# Substitutions in a nanobody against biotin carboxyl carrier protein

The target was the biotin carboxyl carrier protein of acetyl-CoA carboxylase from Actinomycetota.

Target sequence: MATIKATMPGVFYRRPSPDADPYVEEGGSFTPGQTIALIEVMKTFNELKAEDAGRITRFLIDDGDEVSMGQDIAEVDG

Starting nanobody, numbered sequentially along the chain: QVQLQESGGGLVQPGGSLRLSCAASGLLFSIYRASWYRQAPGKERELVATTNHDGSSTQYADSVKGRFTISRDNAKNTVSLQMNSLKPEDTAVYYCNLRLDYYGIDEDYWGQGTQVTVSS

The structures and binding effects described here, however plausible, were predicted and not measured.

## CDR1 and CDR3 around target F45 and P18

Trial 1 made the substitution L28S in the binder's CDR1 and gave a large predicted loss. L28 had rested against target F45 and E47, both strand residues, whereas the serine variant could not be placed reliably on the target. Serine is small and polar, so it probably could not replace the cover that leucine gave the phenylalanine ring. The starting design remained the current lead.

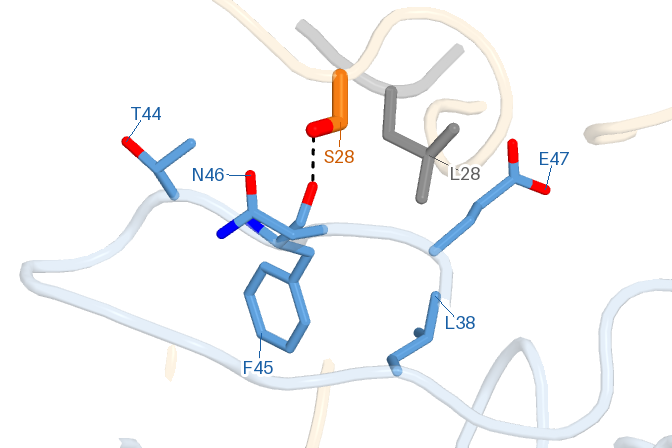
L28S near target L38, F45 and E47, with the old side chain in gray, the new one in orange and target residues in blue. Each close-up shows one of several predicted models, with close polar atoms joined by dashes; some don't hold up in repeat predictions, and the text doesn't count them.

Trial 2 combined I31L in CDR1 with D101F in CDR3, and the design ranked lower. Binder I31 had contacted target P16 and F45, while D101 had only grazed target P18. No dependable binding geometry emerged for the variant. Either the altered branching at position 31 or the bulky ring at 101 could have been responsible.

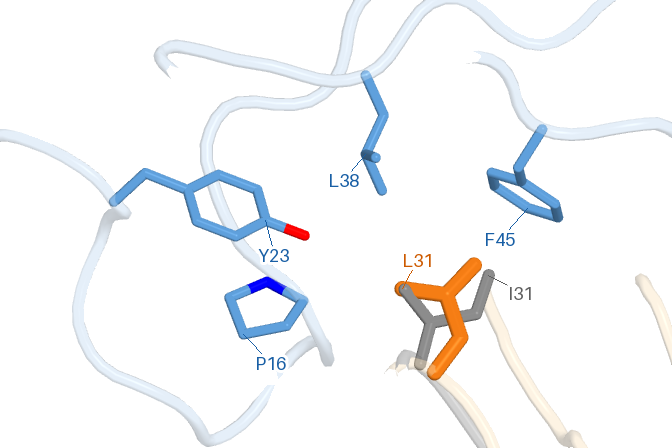
I31L beside target P16, Y23, L38 and F45.

In trial 3, D101E left the ranking essentially unchanged. Glutamate kept the negative charge and added a methylene group, but like aspartate it made only glancing contact with target P18. The extra length apparently reached nothing useful, and the substitution was not retained.

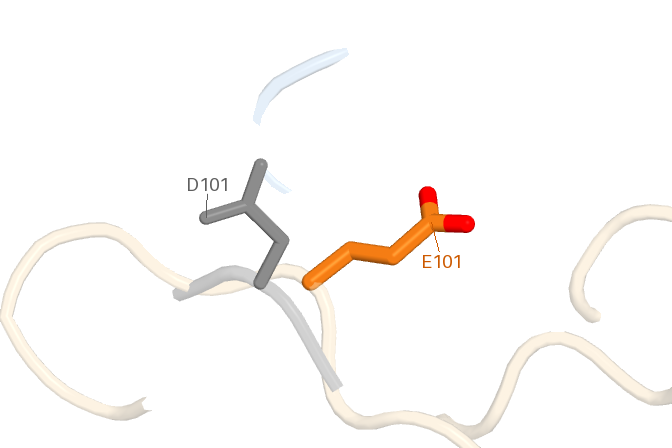
D101E, with no target residue near enough to be drawn.

Trial 4 paired I31L with I105A in CDR3, and the modelled interface deteriorated sharply. Binder I105 had lain against target E40 and F45, sharing the latter with I31. The variant's placement was uncertain. Shortening isoleucine to alanine plausibly uncovered part of the F45 ring, although neither substitution was tested alone.

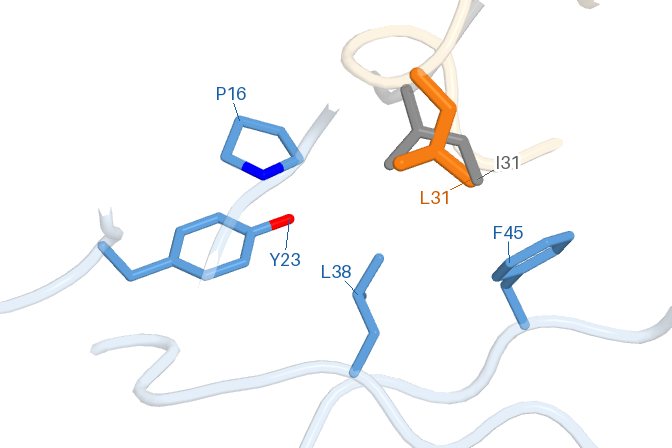
I31L among target P16, Y23, L38 and F45.

## The middle of CDR3 and the target loop

Trial 5 introduced L100V and Y102Q, and the result was far inferior by the score. Binder L100 had touched target F45. Binder Y102 had spanned a much broader surface, meeting target Y13, L38 and F45 on the strands and P16, S17 and P18 in a loop, while hydrogen bonding to the backbone of target R15. The variant had no trustworthy modelled position. Both substitutions removed nonpolar surface, but their effects could not be separated.

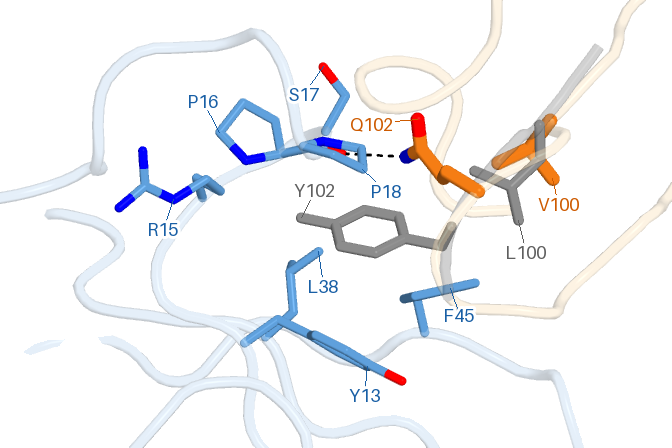
Y102Q and L100V with target Y13, the R15 to P18 loop, L38 and F45.

With L100P alone, trial 6 ranked lower than the current lead. The leucine had lain against target F45, and no reliable complex was obtained with proline. Proline has a shorter reach and restricts the backbone, so it may have both withdrawn that contact and reshaped CDR3.

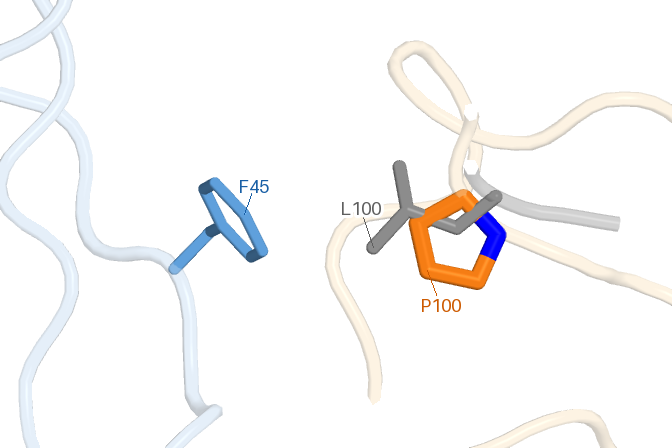
L100P next to target F45.

Trial 7 joined H53Y in CDR2 to Y102L and produced a predicted loss. Binder H53 had leaned on target P16, but the new contacts could not be assigned with confidence. Leucine at 102 was still hydrophobic, though it lacked the flat ring and hydroxyl of tyrosine. That difference may have mattered, as may the larger ring at 53.

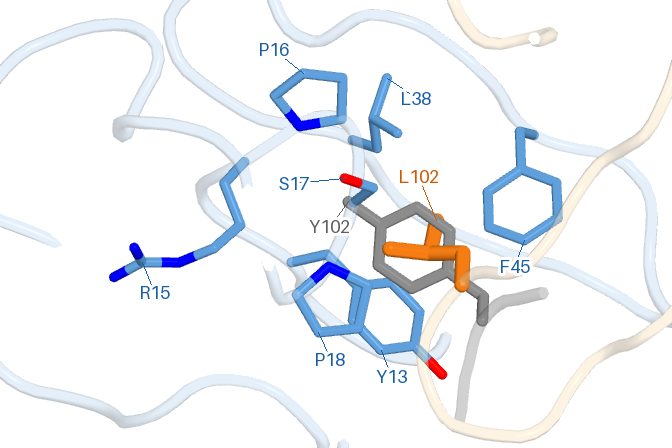
Y102L facing target Y13, R15 to P18, L38 and F45.

In trial 8, L100K proved inferior by the score. A charged side chain replaced the leucine beside target F45, and the binding geometry became uncertain. A flexible lysine, whose amino group prefers water, was probably a poorer partner for the ring than a branched hydrocarbon.

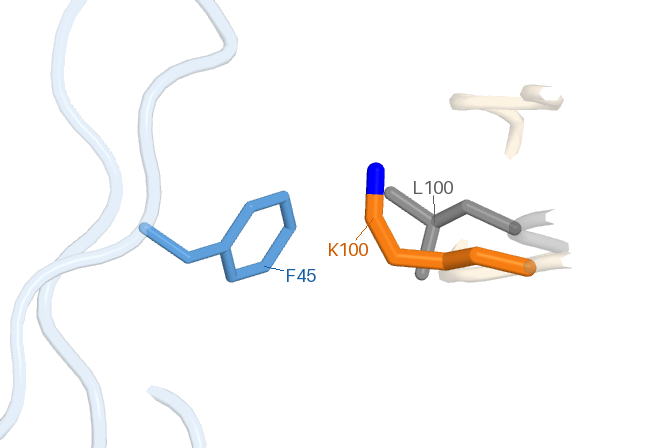
L100K beside target F45.

Trial 9 tested Y102N, which ranked about level with the current lead. Of the tyrosine's broad contacts, asparagine kept only target P18. However, the neighbouring binder Y103, which in the starting design touched target Y13, gained contact with target S17 and hydrogen bonds to the backbone of R15 and S17. This rearrangement may have compensated for the missing ring. The starting design was kept.

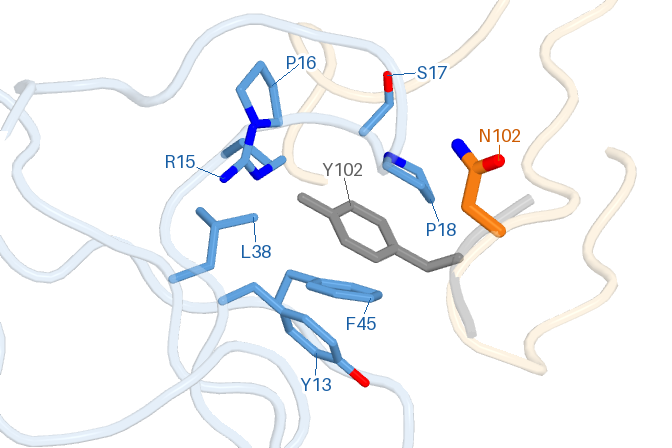
Y102N with target Y13, R15 to P18, L38 and F45.

## From target K43 across F45 to A20

Trial 10 made the CDR3 substitution E107R, and the modelled interface improved greatly. Glutamate had scarcely reached target K43, a loop residue, whereas arginine packed against it. Elsewhere, binder Y102 lost its contact with target P16. Simple charge pairing would have favored glutamate beside a lysine, so the gain more likely came from contact between the hydrocarbon portions of the two long side chains. This design became the current lead.

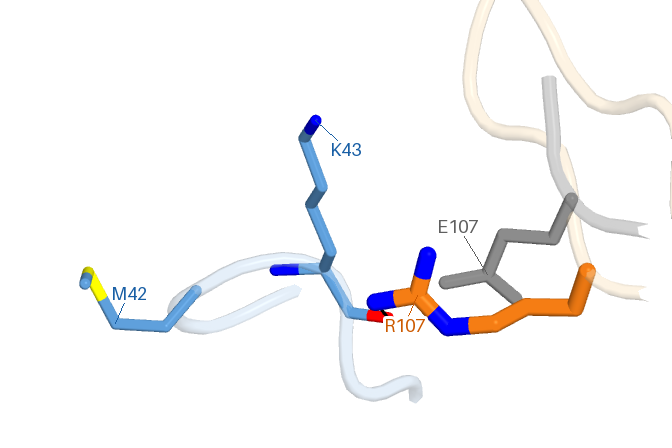
E107R near target M42 and K43.

Trial 11 added L100S to that design and ranked lower. Serine only brushed target F45, where leucine had made firm contact. Binder Y102 also lost target L38, and binder Y103 lost target Y13 and P18. New contacts from binder I31, D101 and Y102 to target L38, S17 and P16, respectively, did not make up the difference. Together with the proline and lysine results, this suggested that leucine both covered F45 and helped position the nearby tyrosines.

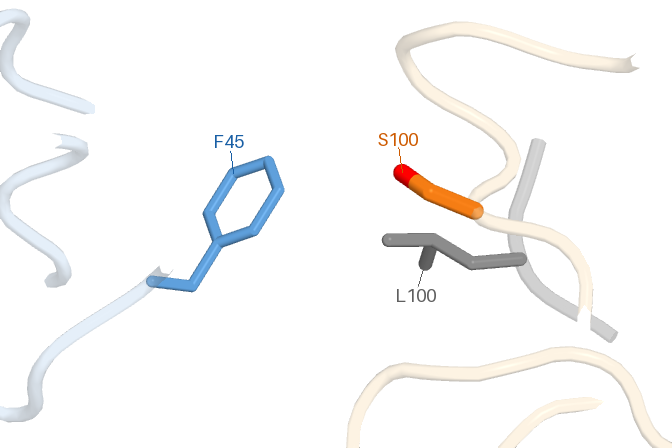
L100S alongside target F45.

Trial 12 combined H53W with D106E in CDR3 and gave a predicted gain. In the current lead, binder H53 had touched target P16 and S17. Tryptophan kept both and extended to target A20, while position 106 made no consistent target contact with either acidic residue. A broad indole ring suits the nonpolar surfaces of proline and alanine and offered a plausible explanation, but the trial did not isolate it from D106E. Both substitutions were carried forward with R107.

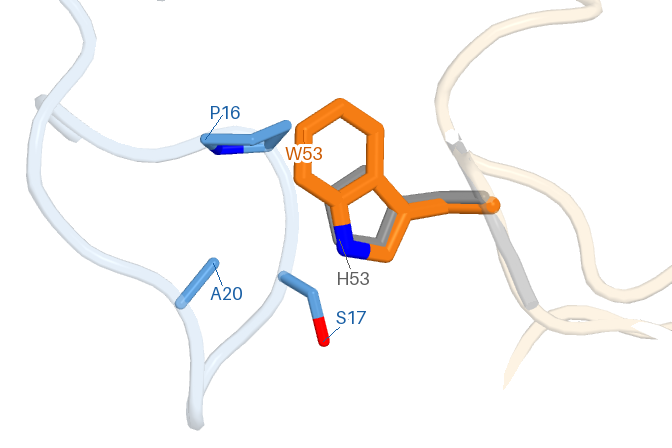
H53W against target P16, S17 and A20.

## The target's aromatic patch and its rim

Trial 13 brought L28S and Y102Q together, and the design ranked far lower. Binder S28 stayed against target F45 and E47 and hydrogen bonded to their backbones. Binder Q102 touched target S17 and P18 and bonded to the backbone of P16 in place of R15, but it lost target Y13, L38 and F45. In CDR1, the F29 backbone gained a hydrogen bond to target E47, and S30 both touched and bonded to target Y23. The added polar contacts apparently could not replace the nonpolar side chains, perhaps because each such bond must compete with water.

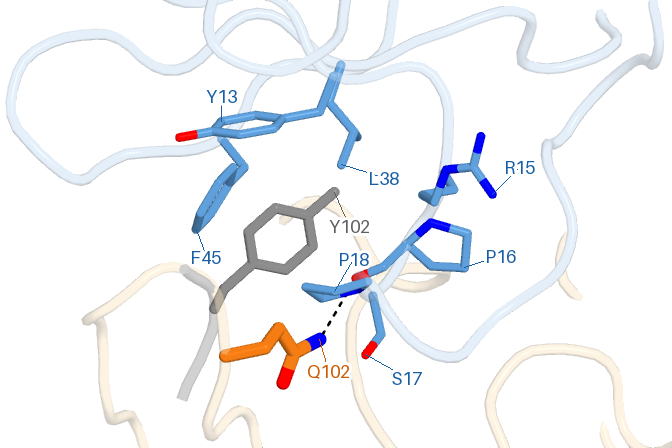
Y102Q among target Y13, R15 to P18, L38 and F45.

In trial 14, R107L was superior by the score. Leucine preserved the packing against target K43, while binder I31 gained contact with target L38 and binder Y103 formed a hydrogen bond to target D63. The progression from glutamate to arginine to leucine suggested that position 107 benefited from lying along the lysine's hydrocarbon stem, preferably without bringing a like charge. The current lead now carried W53, E106 and L107.

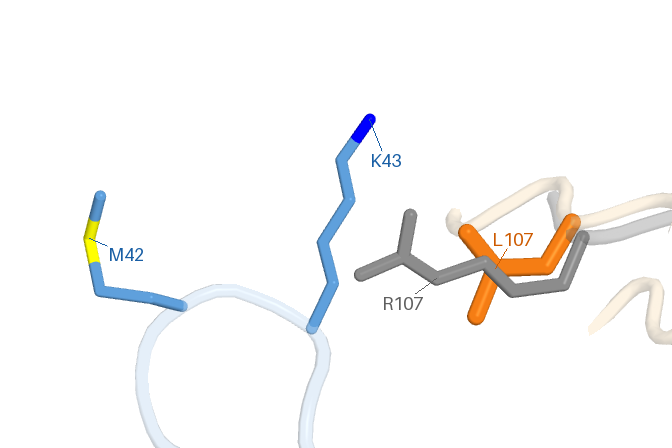
R107L beside target M42 and K43.

Trial 15 paired Y102W with I105M, and a large predicted loss followed. Tryptophan retained the tyrosine's packing partners and added target P16, and methionine met target E40, K43 and F45 just as isoleucine had. However, the hydrogen bonds from binder position 102 to the target R15 backbone and from binder Y103 to target D63 both disappeared. The new side chains may have disturbed the polar geometry while covering similar surface, though neither could be blamed individually.

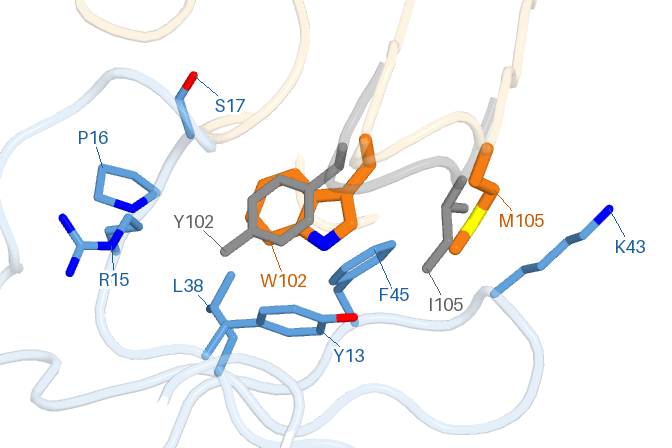
Y102W and I105M with target Y13, R15 to S17, L38, K43 and F45.

In trial 16, Y102G made the modelled interface deteriorate severely. Glycine kept only a marginal contact with target P18. Binder Y103 gained target S17, F45 and a hydrogen bond to the R15 backbone, but gave up its bond to D63. A similar shift had accompanied the neutral Y102N result in the starting design, so the contacts did not fully explain the difference. Glycine may have left more space unfilled and made CDR3 more flexible.

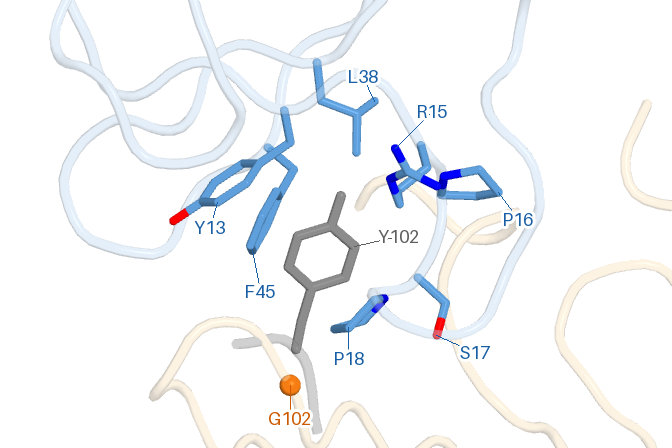
Y102G opposite target Y13, R15 to P18, L38 and F45.

## The interface as a whole

The best design came from trial 14 and differed from the start by H53W, D106E and E107L. It ranked far higher than the starting nanobody, and its interface was predicted with confidence.

Final sequence: QVQLQESGGGLVQPGGSLRLSCAASGLLFSIYRASWYRQAPGKERELVATTNWDGSSTQYADSVKGRFTISRDNAKNTVSLQMNSLKPEDTAVYYCNLRLDYYGIELDYWGQGTQVTVSS

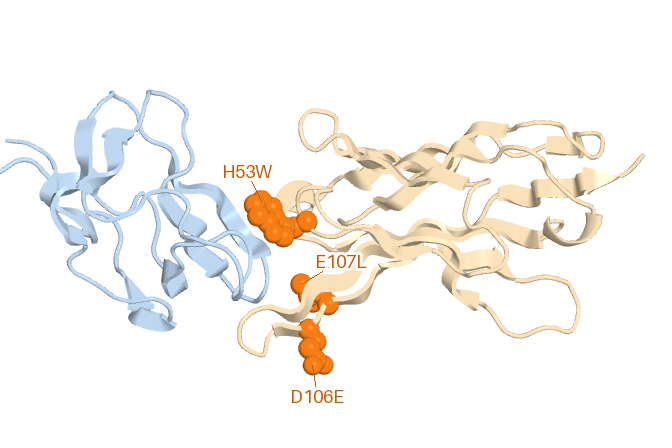
The whole final complex, with the target in pale blue, the binder in pale orange and the side chains changed by H53W, D106E and E107L as orange spheres.

The predictions favored a binder that surrounded target F45 with branched hydrophobic side chains, supplied here by L28, I31, L100 and I105. The evidence was most direct at positions 28 and 100, which were changed individually. Tyrosine at binder position 102 linked that patch to target Y13 and the R15 to P18 loop by combining aromatic packing with a backbone hydrogen bond. Only asparagine, tested in the starting design, roughly matched it. Binder Y103, which was never substituted, added contacts with target Y13, P18 and D63.

At the edges, the predictions favored leucine at binder position 107 against target K43, and tryptophan at 53 over target P16, S17 and A20, the latter tested only together with D106E. They disfavored serine at 28, proline or polar residues at 100, glycine at 102, and the combination of Y102W with I105M. Close packing along target K43 was favored over an apparent charge match, and extra hydrogen bonds did not offset the loss of hydrophobic side chains around F45.